The target is a B12-binding domain-containing protein.

Target sequence: MSQSKERAAIKVLIAKPGLDGHDVGAKLVGRALAEAGMTVCYSGLKRSPEQIAERAAAEGVDVVGLSIMSGAHLPLAQGALSALQARGLSHLPLVVGGVIPEKDREPLLALGVAAVFPVGTPFEEIVKAIEGLVGDAKGGRTAR

Starting minibinder sequence: SSDLLYLVMYFRFMRRRAAAGAGEPPPDDSGPPDQVTEEEMLRFFRAVGEDDAVDTVRDFFAEEARRQ

Here is the predicted structure of the unmutated complex.
């Protein structure tokens, strides 16, 4: 099975919601995904959940990723999920990365976040997780 | 810092990919992130033509120097 063909079909929006400043990590995650063959767009800094959902719709992305270092990951993730739902995009997996305390992993998953990638998560792990999420969402992957 | 950890993880990721593409064994990536030097990262990224990564490494360490 060709991984590079499957990855070339994957489009990821990376966003920094709220009042987070410039983030080297978000850029480097995006470069790792692009190196693995995905298409990546970056929404820019300090976007509202509504702006992120609007950009996701306009770009036709397969995954939305939030990079959050501020500690506001729970309300921002909830806001992004709500904004996606309001636009009929509940099917898009939302992933969250950045400075995420372990205690907040399960609360994020319970909100409907599809995966959590704290600082230090190997980039190969992030790539594989996103492939799996898109494969599951498109119904093309066999259950194992 | 988280920025240094991301830089080192990206450097190691790219180095593993370069070795695999050349049919070489993977590099030894064990060890703490702070063992990886600015010069090591610059040397590698320049050699593989990753100009944006070169700029990112240089900007990070220039910012670190200003904070000290």
């Amino acid at each position: 099975m060709s991984q590079s063909k499957e990855r070339a079909a994957i489009k990821v929006l990376i966003a920094k919601p709220g009042l987070d400043g410039h983030d080297v990590g978000a850029k480097l995650v995006g470069r790792a995904l692009a190196e693995a063959g995905m298409t990546v767009c970056y929404s820019g800094l300090k976007r509202s959940p509504e702006q992120i959902a609007e950009r996701a719709a306009a770009e036709g992305v397969d995954v939305v990723g939030l990079s959050i270092m501020s500690g506001a990951h729970l309300p921002l993730a909830q806001g992004a999920l709500s904004a996606l739902q309001a636009r009929g995009l509940s099917h898009l997996p939302l992933v969250v990365g950045g400075v995420i305390p372990e205690k907040d992993r399960e609360p994020l998953l319970a909100l409907g976040v599809a995966a959590v990638f704290p600082v230090g998560t190997p980039f190969e792990e992030i790539v594989k997780a996103i492939e799996g999420l898109v494969g599951d969402a498109k119904g093309g992957r066999t259950a194992r | 810092s988280s920025d240094l950890l991301y830089l080192v993880m990206y450097f190691r990721f790219m180095r593993r990919r370069a070795a695999a593409g050349a049919g070489e064994p993977p590099p030894d990536d064990s060890g703490p992130p702070d063992q990886v030097t600015e010069e090591e990262m610059l040397r590698f990224f320049r050699a593989v033509g990753e100009d944006d990564a070169v700029d990112t490494v240089r900007d990070f360490f220039a910012e670190e120097a200003r904070r000290q």

Every structure and binding outcome here comes from computation rather than experiment.

Q: Is the D3->F variant likely to gain or lose affinity for the target?

A: Likely to lose a great deal, so the starting design stays. D3, in the binder's first helix, rests against target V24. With phenylalanine there, the binder cannot be placed reliably on the target. The ring may be too bulky for this spot, though no contacts are available to confirm that.

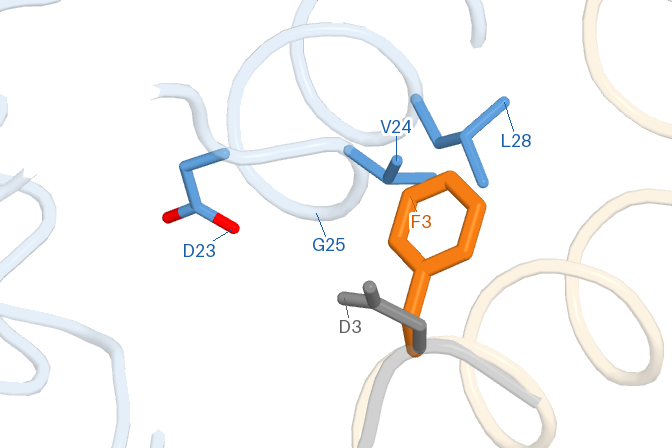
D3->F laid onto the earlier design's pose, with the old side chain in gray, the new one in orange and target D23, V24, G25 and L28 in blue. Each close-up shows one of several predicted models, with close polar atoms joined by dashes; a bond that most other predictions lack is treated as absent in the text.

Q: Does E50->D compromise binding?

A: It doesn't; it is predicted to strengthen it, and the edit is carried forward. E50, in a binder loop, holds its negative charge near the equally negative target E35. Aspartate is one carbon shorter and makes no lasting target contact here, so the gain probably comes from easing that repulsion.

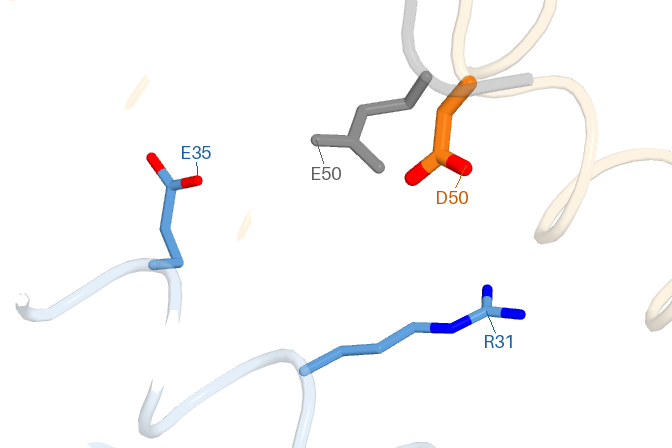
E50->D with target R31 and E35.

Q: What is the call on Y6->H: keep, cut, or indifferent?

A: Cut; predicted binding worsens sharply. In the best design so far, Y6 on the first helix nestles against target G25, V29, M69, V119 and F123 and hydrogen-bonds to the backbone of target G98. Histidine loses that bond along with target V29 and M69, which suggests it is too short and polar to fill this largely hydrophobic pocket.

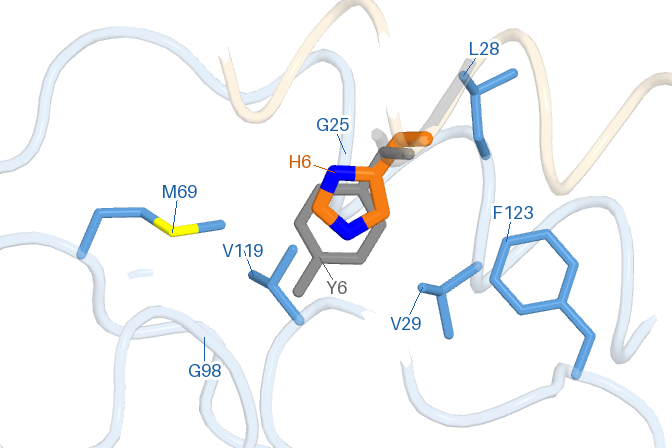
Y6->H among target G25, V29, M69, G98, V119 and F123.

Q: Should the F13->V variant be considered a downgrade from the best design so far?

A: Yes, a large predicted downgrade, and it is dropped. F13, on the binder's first helix, lies against target A32, E35, F123 and E124. The valine variant yields no dependable bound structure. Valine is hydrophobic too, but it probably cannot span this patch, and its branched shape suits a helix less well.

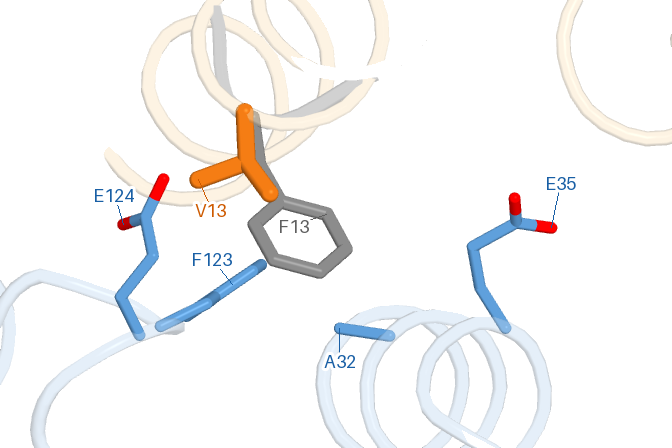
F13->V laid onto the earlier design's pose, with target A32, E35, F123 and E124.

Q: Briefly, what do Y10->V and R17->E together do to binding?

A: They are predicted to impair it severely, and neither is kept. On the first helix, Y10 covers target L28, R31, A32 and F123, while R17 forms a salt bridge with target E35 and hydrogen-bonds to its backbone. The variant's placement is uncertain. Losing the ring and putting an acid beside an acid could each hurt, but this round cannot separate them.

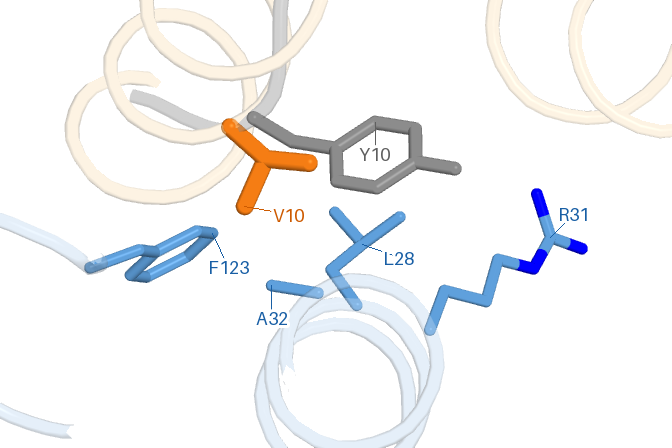
Y10->V laid onto the earlier design's pose, with target L28, R31, A32 and F123.

Q: Is the Y10->F variant going to bind the target worse?

A: No, it is expected to bind better, and it becomes the best design so far. The ring still meets target L28, R31, A32 and F123. Elsewhere, binder D50 gains a salt bridge with target R31, and binder D3 leaves target V24. Shedding the hydroxyl may suit this mostly nonpolar patch, though the ring's unchanged partners do not explain the gain.

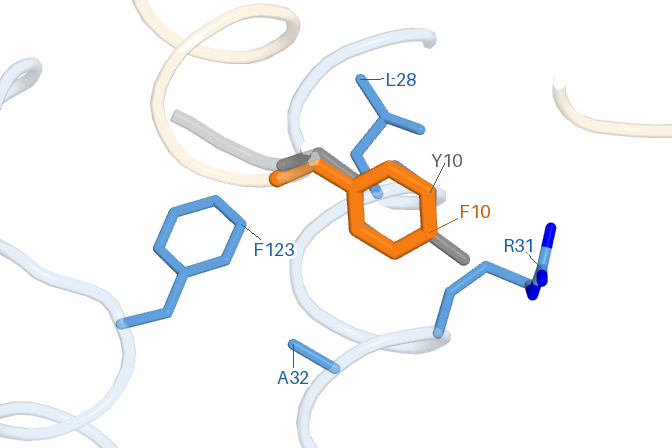
Y10->F with target L28, R31, A32 and F123.

Q: Is the variant with G21->R and F60->V likely to gain or lose affinity?

A: Likely to gain, and both edits are carried forward. Neither original residue holds a steady contact with the target. R21, on the first helix, now forms a salt bridge with target E35, while V60, on the third, just grazes target V24. Binder D3 and L5 also settle against target V24 and G120, respectively. The new charge pair is a plausible contributor, but neither edit is tested alone.

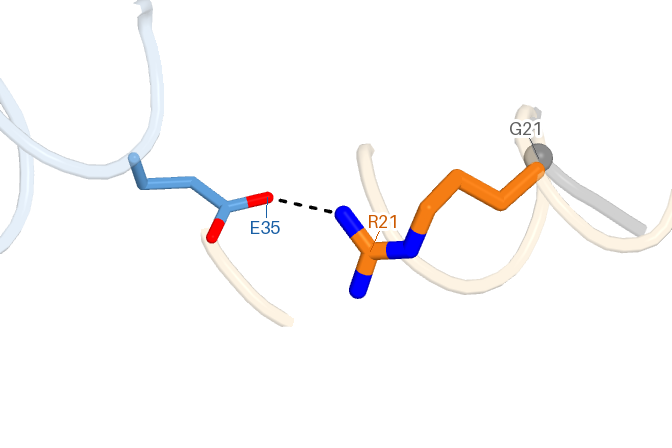
G21->R with target E35.

Q: Does M14->N compromise binding?

A: Yes, predicted binding is compromised, so M14 stays. This first-helix methionine leans on target E35, which the shorter, polar asparagine only brushes. Binder F13 and R17 also stop packing against that glutamate, R17 loses its salt bridge, and binder D50 brings a like charge near it. Methionine may help hold this whole cluster in place.

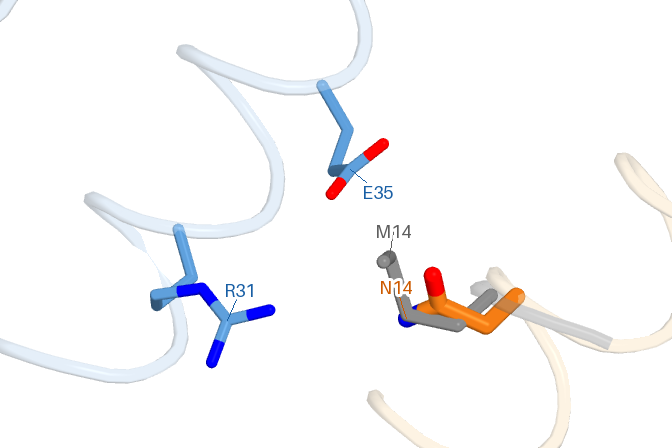
M14->N with target R31 and E35.

Q: Keep, cut, or indifferent on R16->H?

A: Indifferent; computed binding is about flat, and R16 stays. From the first helix, R16 lies along target E124 and forms a salt bridge with it, whereas histidine finds no steady partner. Binder R17 gives up its bonds to target E35 and pairs with target E124 instead, which may cushion the loss.

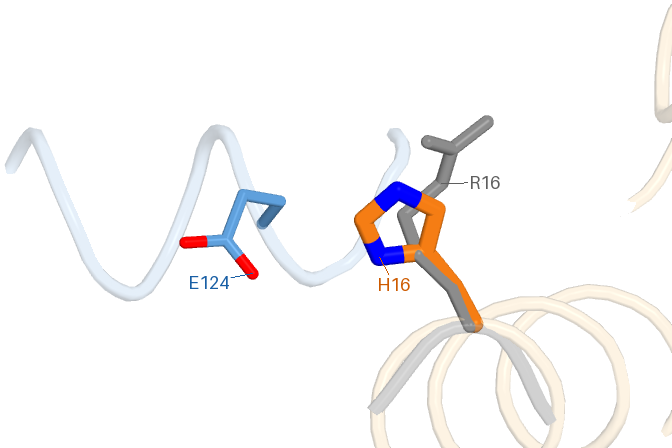
R16->H with target E124.

Q: Should the D3->E variant count as a downgrade?

A: No, it is predicted to be essentially a lateral move, and it is not adopted. Glutamate rests on target V24 just as aspartate does. With the same charge and the same partner, the extra carbon seems to matter little near the start of the first helix.

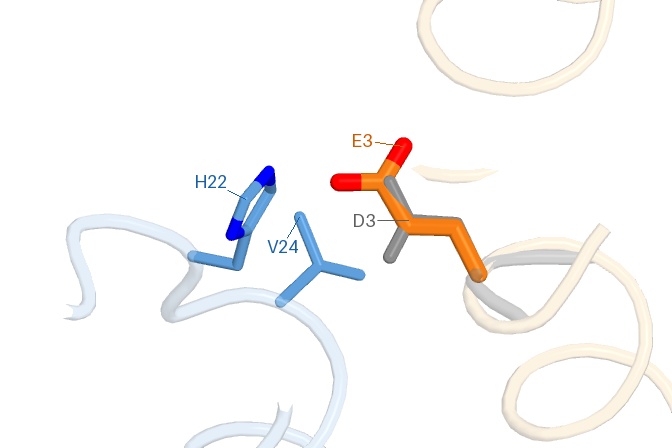
D3->E with target H22 and V24.

Q: Briefly, D52->E and binding?

A: No appreciable effect is predicted, so D52 remains. From the binder's third helix, D52 forms salt bridges with target K27 and R31. Glutamate keeps only the latter, while binder F10 picks up target A32. Either acid appears acceptable beside this positively charged patch.

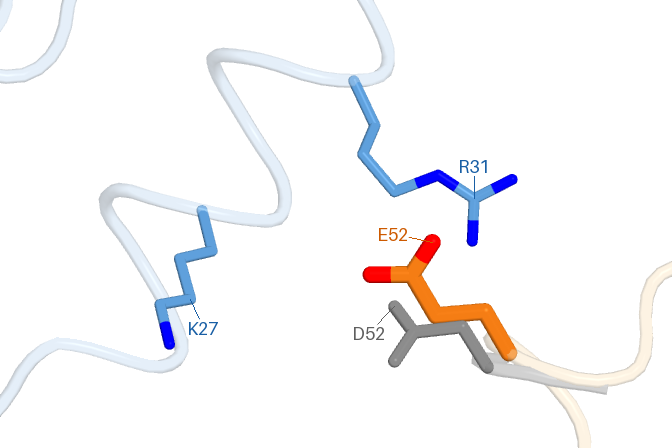
D52->E with target K27 and R31.

Q: Is the D3->P variant going to bind worse?

A: No, about equally by prediction, and D3 is retained. Proline gives up the contact with target V24, suggesting that it contributes little, and proline is often tolerated in a helix's first turn. The trouble with D3->F therefore probably comes from the added ring more than the lost acid.

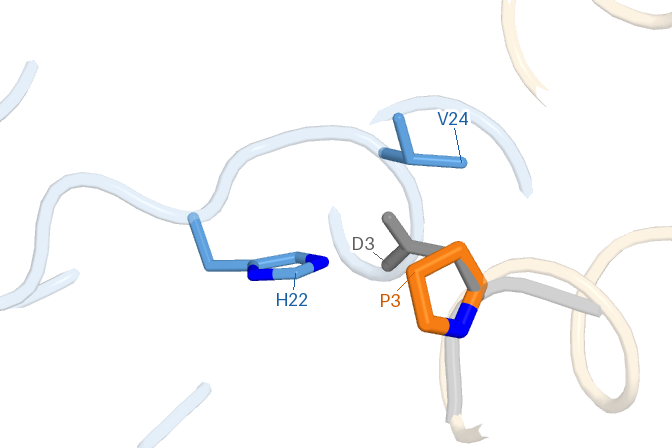
D3->P with target H22 and V24.

Q: Is the variant with M9->A and F10->Y likely to gain or lose affinity?

A: Likely to lose, and both edits are set aside. On the first helix, M9 touches target G120 and F123, while alanine reaches only the latter. Binder L5 also loses target G120. Tyrosine keeps the ring's partners and adds target A32. The earlier preference for F10 suggests the hydroxyl costs something, so the share due to M9->A is unclear.

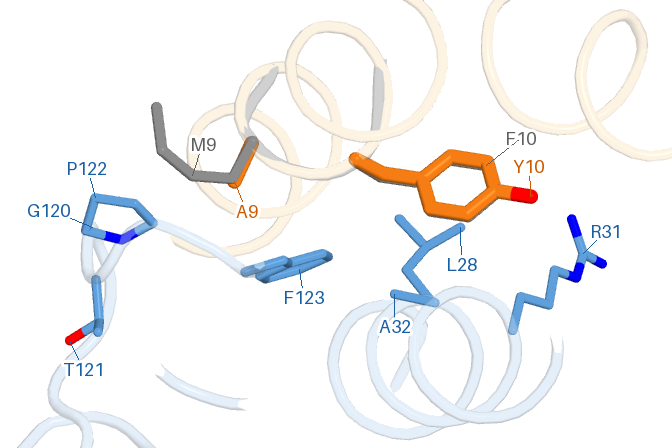
F10->Y and M9->A with target L28, R31, A32, G120 and F123.

Q: Does F10->M compromise binding?

A: Yes, modelled binding is badly compromised, and F10 stays. Methionine still reaches target L28 and F123 but not R31. Neighbors shift too: despite some new contacts, binder Y6 loses target F123, binder F13 loses target V127, and binder D52 loses its salt bridge to target R31. A flat, rigid ring seems to seat the first helix better than a flexible chain.

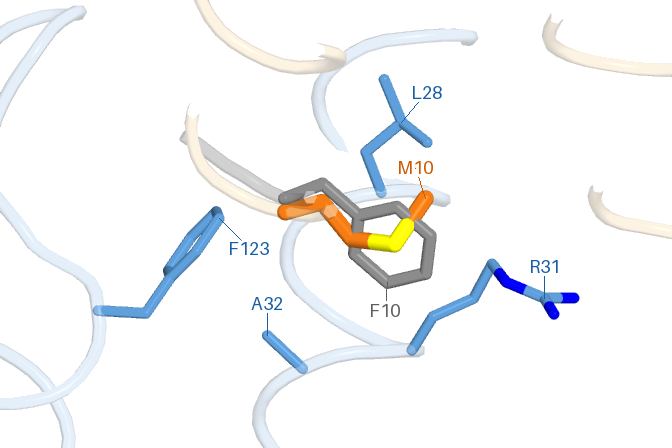
F10->M with target L28, R31, A32 and F123.

Q: What is the call on M9->A with F13->A: keep, cut, or indifferent?

A: Cut; predicted binding worsens greatly. Both first-helix alanines touch only target F123, so position 9 loses target G120 and position 13 loses target A32, E35, E124 and V127. Binder S2 and L5 lose contacts too, and R17 loses its salt bridge. The edits are not separated here, but the result fits the need for bulk that F13->V suggests.

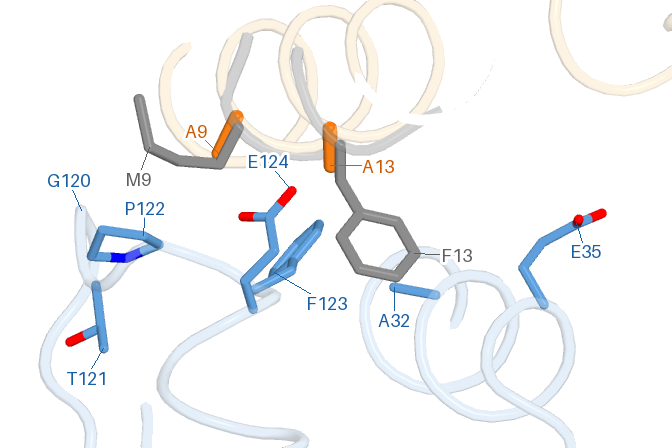
F13->A and M9->A with target A32, E35, G120, F123 and E124.

Q: Should the D50->Q variant be considered a downgrade from the best design so far?

A: Yes, a predicted downgrade, so D50 is kept. This loop aspartate now pairs with target R31, while neutral glutamine makes no stable contact. Taken with E50->D, this suggests that the position favors a short acid, able to meet target R31 without crowding target E35.

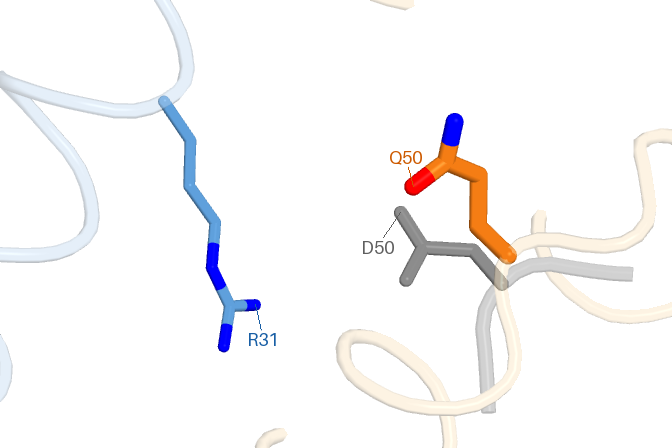
D50->Q with target R31.

Q: Briefly, how do D52->A and A53->R together affect binding?

A: They are expected to impair it, and neither is carried forward. On the third helix, A52 loses the salt bridges to target K27 and R31. Binder A53 only skims target R31, and arginine puts another positive charge beside it. Binder D50's salt bridge goes too. Lost attraction and added repulsion may both contribute.

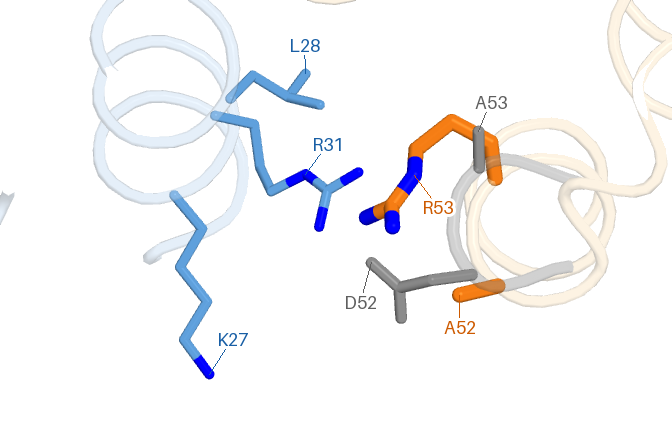
A53->R and D52->A with target K27, L28 and R31.

The best design overall carries E50->D, Y10->F, G21->R and F60->V. It is predicted to bind far better than the start, with a confidently modelled interface.

Final sequence: SSDLLYLVMFFRFMRRRAAARAGEPPPDDSGPPDQVTEEEMLRFFRAVGDDDAVDTVRDVFAEEARRQ

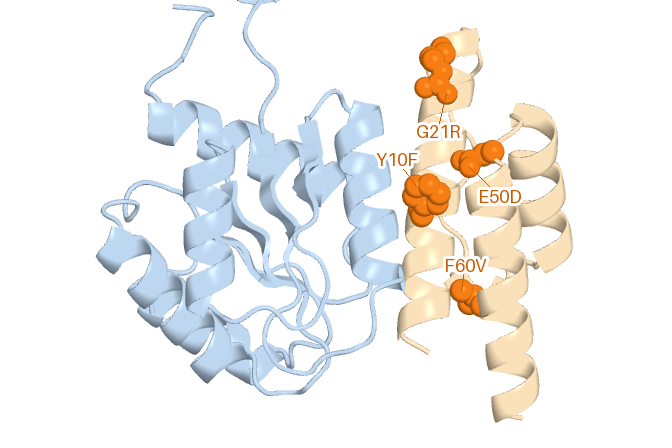
The whole final complex, with the target in pale blue, the binder in pale orange and the side chains that differ from the start as orange spheres.

For this target, the predictions favor a binder helix with a row of aromatic side chains around target F123. Position 6 does best with tyrosine, which reaches the backbone of target G98, and positions 10 and 13 with phenylalanine. Binder L5, L7, M9 and M14 add nonpolar packing, with methionine preferred to asparagine at 14.

Around that core, the predictions favor complementary charges: arginines at binder 17 and 21 facing target E35, aspartate at 50 facing target R31, and an acid at 52 near target K27 and R31. Binder positions 3 and 16 tolerate some change. The things to avoid are smaller or more flexible replacements for the core rings, a bulky ring at position 3, loss of the acids facing target R31, and like charges beside target R31 or E35.